Student: How does this 90-residue minibinder sit on its target, the 4,5-dioxygenase from Bacterioplanes sanyensis?

Target: MIREDFHAHVYFDLEAIDTARQVNQQAIEQLACARISTLREREVGPHTKPMFEVVFATENREHVVQWLEQNRQGLSVLVHPVTDDDYLAHTDGAVWLGQPLALKLETLR

Starting binder: MWLLEIILKNPEGSFEYVELEFEERPSEEEIKRIAKELVKKYGVGIDEEEVENMEYEEVSENMARFDDLRKPNGAYLGIELFREDDEYIR

Structure prediction before any mutation:
Amino acid sequence: MIREDFHAHVYFDLEAIDTARQVNQQAIEQLACARISTLREREVGPHTKPMFEVVFATENREHVVQWLEQNRQGLSVLVHPVTDDDYLAHTDGAVWLGQPLALKLETLR
Amino acid sequence: MWLLEIILKNPEGSFEYVELEFEERPSEEEIKRIAKELVKKYGVGIDEEEVENMEYEEVSENMARFDDLRKPNGAYLGIELFREDDEYIR
Repeated sequence: MIREDFHAHVYFDLEAIDTARQVNQQAIEQLACARISTLREREVGPHTKPMFEVVFATENREHVVQWLEQNRQGLSVLVHPVTDDDYLAHTDGAVWLGQPLALKLETLR
Repeated sequence: MWLLEIILKNPEGSFEYVELEFEERPSEEEIKRIAKELVKKYGVGIDEEEVENMEYEEVSENMARFDDLRKPNGAYLGIELFREDDEYIR
């Protein structure tokens, strides 16, 4: 079982879904320390683009973030901690790889 | 509408993606039954007891998932269940 200490969200536009599937499959094959979600092809929660989720424990953060930086193929990535304060986790606690995106922060109350 | 999404990888083949729709939420038992049929259908090399022993997690009232099943030879089974319009993701 993978402890849910962090989420990384890998965003894509639907026109680039083949790229997102490729990154998703590579993550499944290469990030055994993380849980890799299926693709969400619509906006959910605070997320303003389609995305898939990578869930990992604190001890694996350096490895997972480095892997994402090297393998995201230009897709934007949000990395945030999972804490009691979702708003802070998605603002001050967040790290972006690539282009930062707008978030629906009002959904995090 | 509930979506059951299953990803399978045969070590010698490509990934297989399966999506099934349900008006009412399928039970953990029903999901495991479906997954057992699929690993057999696609020759994934994961047996029924391994599927039966997968741990189930209620993420929210609108999402559940199983711990991924990974074999050293590259076989993989991933299963997620979510409500199409009201999924919980932080």

Tutor: Every structure and effect on binding here comes from computation, not experiment. The binder's sheet lays I7, F15, Y17 and Y76 against the target helix bearing Q25 and I28. Binder E5 and E80 hydrogen-bond to target loop residue T38, while the binder's terminal R90 reaches target H9, H47 and D86. Each round edits the best design so far, the parent sequence.

Student: Briefly: R65K with R90D, and binding?

Tutor: Predicted to impair it. Binder position 65 trades a salt bridge with target E4 for one with E53. Binder D90 loses the bridge to target D86 and puts negative charge near target E53 and D86, a plausible penalty.

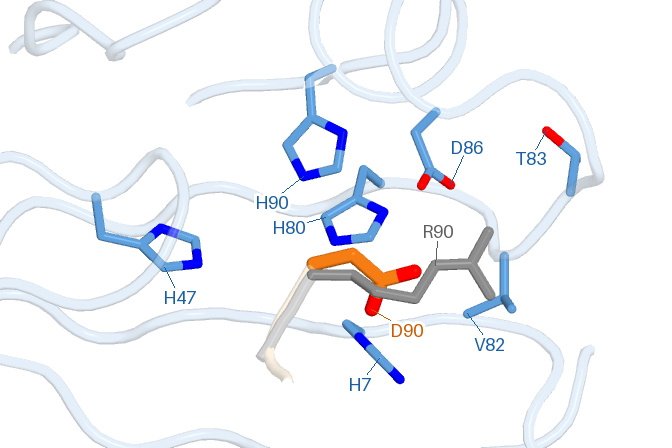
R90D is shown near target H7, D86 and H90, with the old side chain gray, the new orange and target residues blue. In every panel, a dashed line is a polar contact in that particular model; the text goes by what most predictions agree on, which may be fewer bonds.

Student: How does binding shift, if at all, with N62D and D67E?

Tutor: It shifts upward in the prediction, and both edits carry forward. The binder's longer E67 still touches target M1 and adds a hydrogen bond to its backbone, which may help. Binder D62 makes no lasting contact, though its contribution can't be separated.

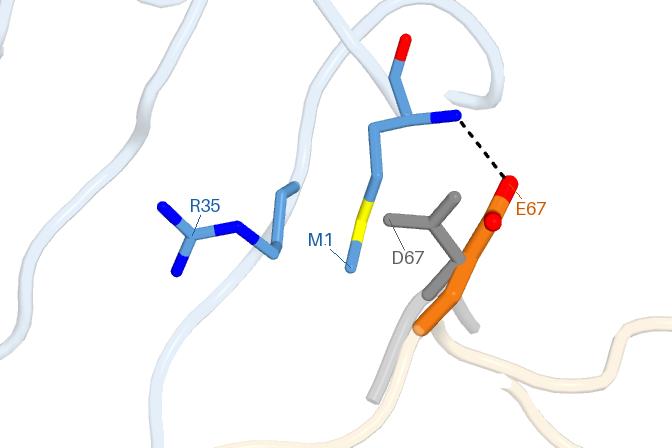
D67E is shown with target M1 and R35.

Student: Could E5N and R90S give a tighter hold?

Tutor: Yes, a tighter predicted hold, so both join the parent sequence. Binder N5, on the first strand, keeps the bond to target T38 and adds one to target L39's backbone. Binder S90 hydrogen-bonds to target D86 in place of the salt bridge, while its backbone engages target H9, H80 and H90.

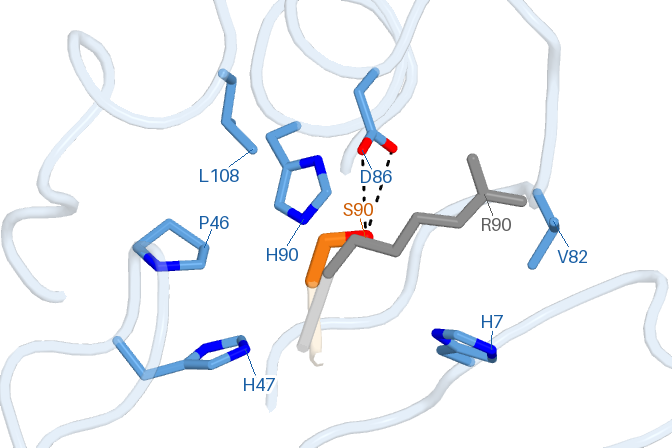
R90S is shown with target P46, D86 and H90.

Student: Does the variant with D68Q and F82K show enhanced affinity?

Tutor: No, predicted affinity is greatly diminished. Binder Q68 gains bonds to the backbone of target A34 and I36, but K82 puts positive charge against target R40, where phenylalanine lay. Binder N5 also loses its hydrogen bonds.

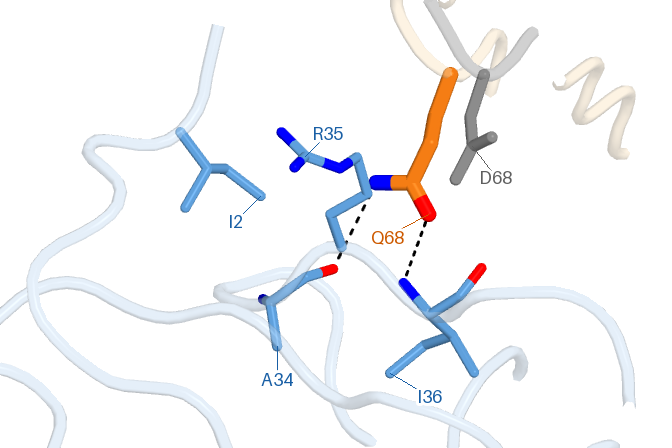
D68Q is shown with target A34, R35 and I36.

Student: Is the binder worse after D68T and E80D?

Tutor: Yes, it is expected to bind far worse. Binder T68 makes no stable contact, while the shorter D80 keeps its bonds to target T38 and gains a salt bridge with target R40. Those local contacts don't explain the drop.

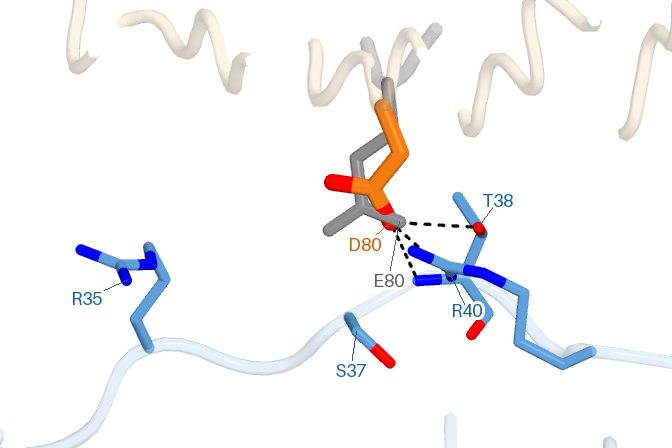
E80D is shown with target S37, T38 and R40.

Student: Weaker or stronger with N5E, F15L, D68Q and E84D?

Tutor: Much weaker, as modelled. Binder E5 and D84 pair with target R40 and R42 respectively, and Q68 bonds to the target backbone. However, binder L15 no longer reaches target E29, and Y17 leaves target R21 and Q25. Losing coverage of the helix may outweigh the polar gains.

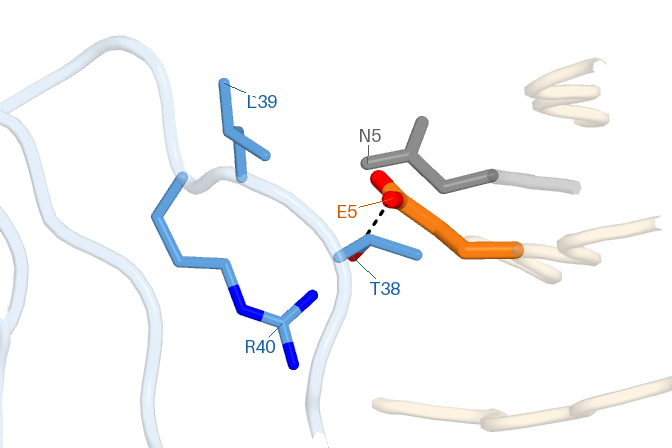
N5E is shown with target T38, L39 and R40.

Student: What do D68G and S90R do to binding?

Tutor: They impair it, by the prediction. Binder R90 regains the salt bridge to target D86 but lacks serine's backbone bonds to target H80 and H90. Glycine gives up a light touch on target R35 and I36 and may loosen the binder's loop.

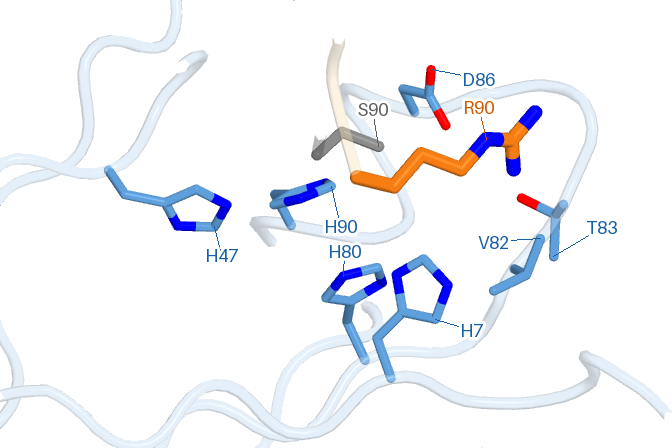
S90R is shown with target H80, V82 and D86.

Student: Which way, if any, does binding move with N5T and Y76L?

Tutor: Sharply downward in the model. Binder T5 rests on target T38 without asparagine's hydrogen bonds. Binder L76 still meets target I28, though perhaps less snugly than the broad aromatic ring.

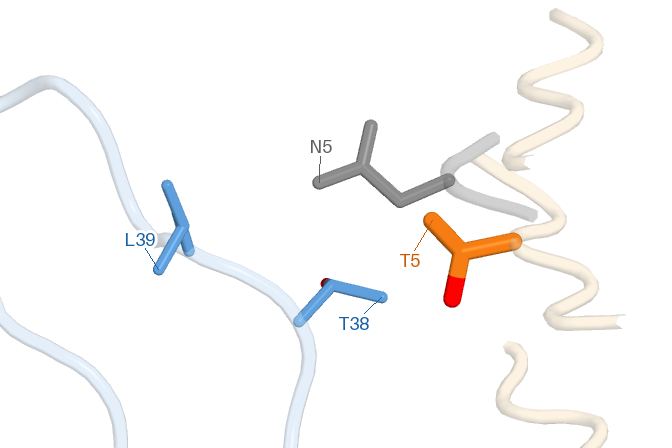
N5T is shown with target T38 and L39.

Student: Might E57R, M63F, F82S and S90R tighten the hold?

Tutor: Yes, the computed hold is tighter, and all four carry forward. Binder R90 pairs with target D86 and hydrogen-bonds to target H9, H47 and T83. Binder R57 only grazes target M1, as F63 and S82 do target R40. Elsewhere, binder K9, Y17 and I89 gain packing against target E29, N24 and V44 respectively, while N5 loses its hydrogen bonds. S90R also appears in a losing round, so it can't simply take the credit.

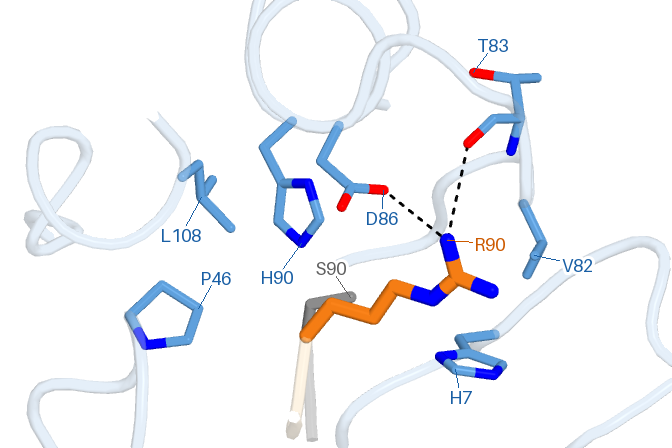
S90R is shown with target T83, D86 and H90.

Student: Is affinity enhanced by Y17R, Y76K, R83L and R90G?

Tutor: No, it is predicted to fall greatly, with no reliable pose to interpret. In the parent sequence, both tyrosines lie on the target helix, R83 brushes target R40, and R90 pairs with target D86, so several supports may vanish together.

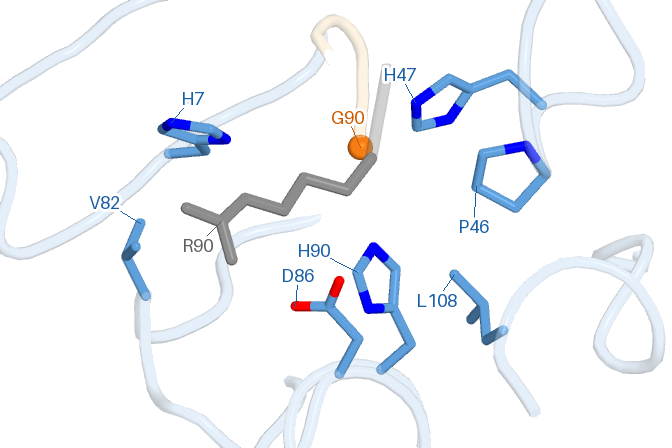
R90G is shown with target H47, D86 and H90.

Student: Do I7L and E67D make a worse binder?

Tutor: Yes, far worse in the prediction. Binder I7 spans target I28 and T38, whereas leucine reaches only I28, suggesting that the position of the branch matters. Binder D67 also loses a faint contact with target M1.

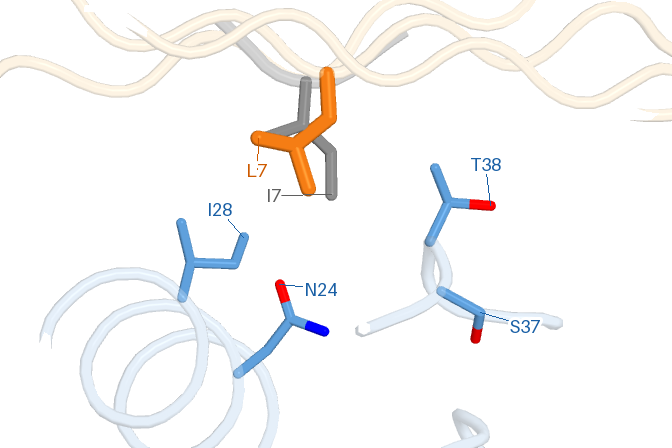
I7L is shown with target I28 and T38.

Student: Weaker or stronger with N5E, Y17R, D68P and E84D?

Tutor: Predicted to be much weaker. Binder R17 keeps tyrosine's hydrogen bonds but loses its packing against target N24 and Q25, and brings positive charge beside target R21. Binder D84 loses the salt bridge to target R42. Binder E5's bond to target T38 and P68's contact with target R35 apparently can't compensate.

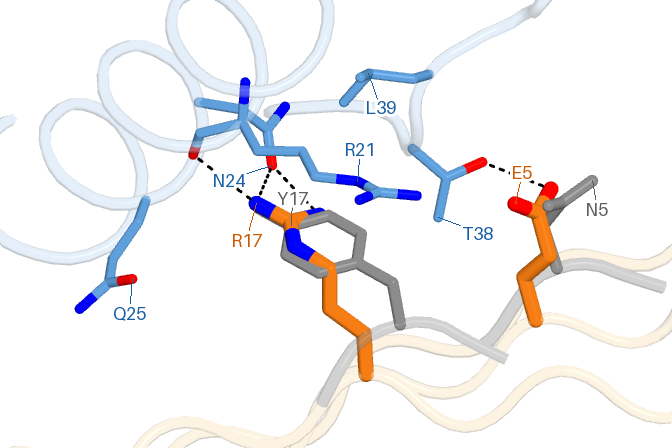
Y17R and N5E are shown with target R21, N24, Q25 and T38.

Student: Briefly: N5F, R70Q, R83H and E84R, and binding?

Tutor: They impair predicted binding severely. Binder F5 lies against target T38 and R40, while E80 loses its bond to the T38 side chain, possibly through crowding. Binder Q70 drops the bond to target I28's backbone, H83 makes no lasting contact, and R84 faces target R42 with like charge.

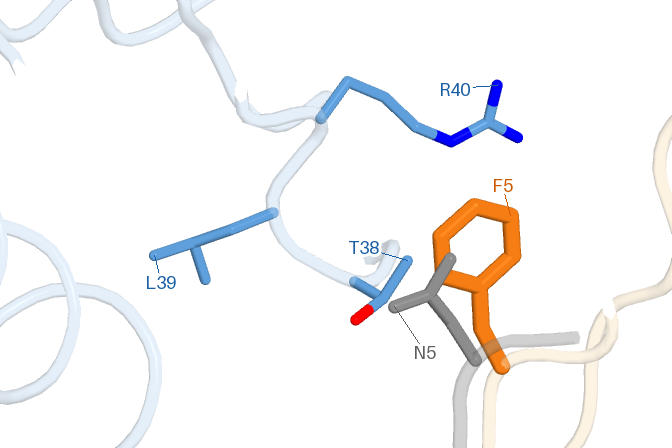
N5F is shown with target T38, L39 and R40.

Student: Does binding shift with E84D and R90M?

Tutor: It is computed to shift downward. Binder D84 scarcely reaches target R42, and M90 nestles against target D86 and L108 with an uncharged side chain. Both positions lose salt bridges, a likely cost.

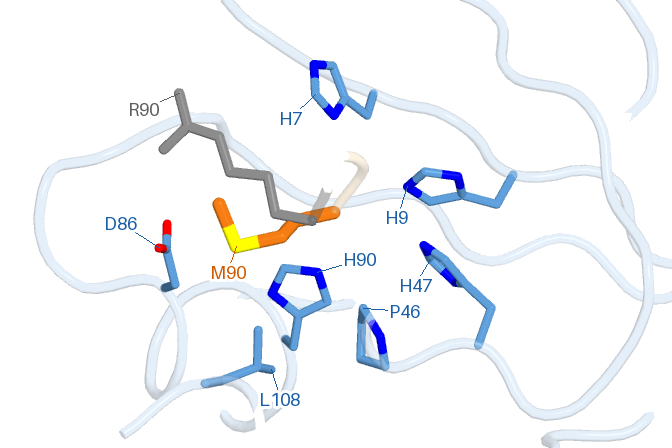
R90M is shown with target H9, D86 and L108.

Student: Could I7W and E19R give a firmer grip?

Tutor: No, the expected grip is far looser, and the binder's placement is uncertain. Tryptophan may be too bulky for isoleucine's place against target I28 and T38. Binder R19 might seem to suit target E41, but no dependable contact supports that.

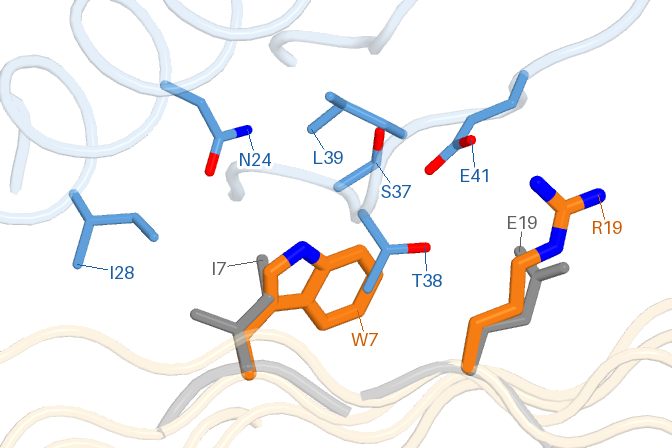
I7W and E19R are laid onto the parent sequence's pose beside target I28, T38 and E41.

Student: Do E84D and D85T enhance affinity over the parent sequence?

Tutor: No, modelled affinity is diminished. Binder D84 keeps the salt bridge to target R42 but no longer packs against it, and T85 loses a slight touch on target V44. Binder R90's bonds to target H47 and T83 also go, suggesting that the tail shifts.

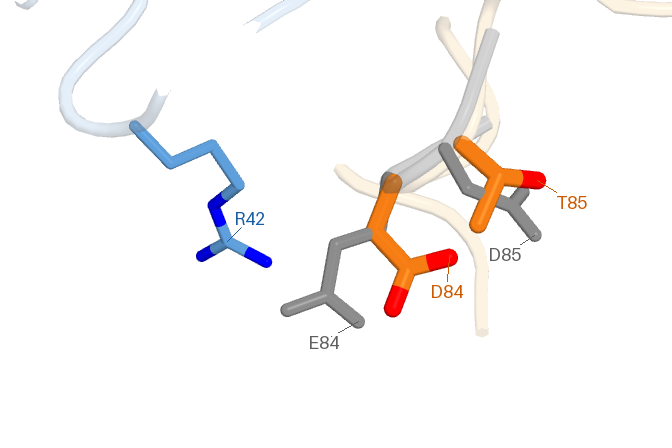
E84D and D85T are shown with target R42.

Student: Is binding worse after K9S and D68M?

Tutor: Yes, predicted binding is far worse. The binder's short S9 loses lysine's contact with target E29, while M68 settles against target R35. Either the lost helix contact or the replaced loop aspartate could be responsible.

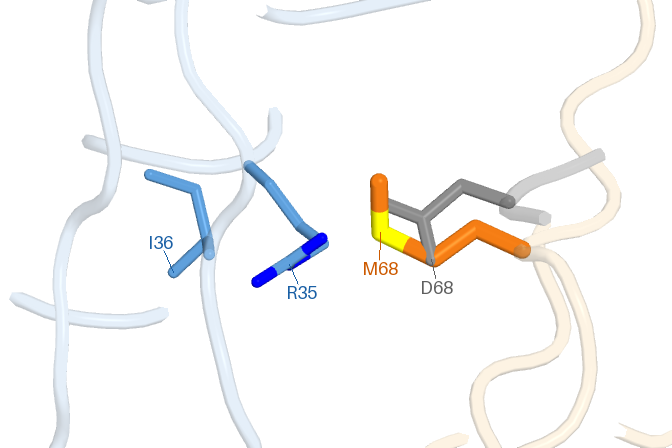
D68M is shown with target R35 and I36.

Student: Weaker or stronger with N5D and F63Y?

Tutor: Weaker, as computed. Binder D5 still rests on target T38 and Y63 only skims target R40, which explains little. Nearby, binder Y17 and E80 lose packing against target N24 and T38 respectively.

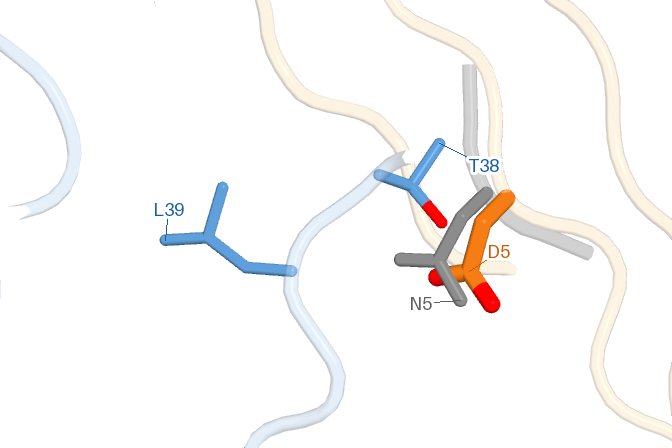
N5D is shown with target T38 and L39.

Student: Which design comes out best?

Tutor: The one carrying E5N, E57R, N62D, M63F, D67E and F82S, with arginine restored at position 90. It is predicted to bind far better than the start, in a confidently modelled pose.

Its sequence: MWLLNIILKNPEGSFEYVELEFEERPSEEEIKRIAKELVKKYGVGIDEEEVENMEYREVSEDFARFEDLRKPNGAYLGIELSREDDEYIR

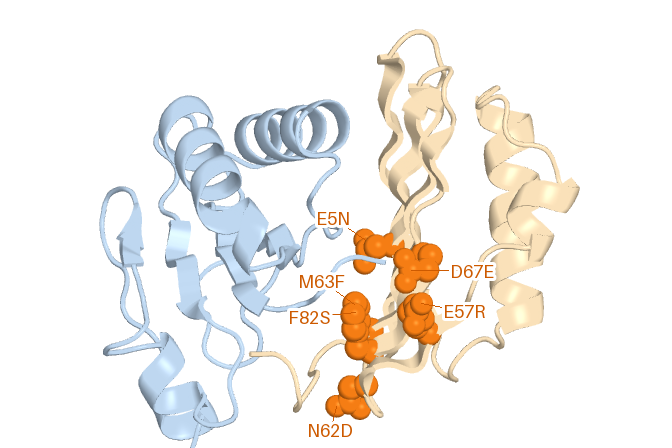
The whole final complex shows the target pale blue, the binder pale orange and side chains differing from the start as orange spheres.

Student: What does this target want from a binder?

Tutor: Edits come in groups here, so single-position preferences are inferences. Against the target helix, the predictions favor binder isoleucine at 7 and aromatic rings at 15, 17 and 76, flanked by the long side chains of K9 and R70. At target T38, they favor the binder's small, neutral N5 and hydrogen-bonding E80. Binder acids E84 and D86 complement target R42 and R40, and binder I89 covers target V44. Binder position 90 suits arginine or serine, both able to bond to target D86.

The predictions discourage positive charge facing target R21, R40 or R42, an acidic side chain beside target D86, bulky rings at binder 5 or 7, and shortening binder E80 or E84. They also favor keeping binder D68: it hardly meets the target, yet every variant replacing it fares worse, even those that add contacts.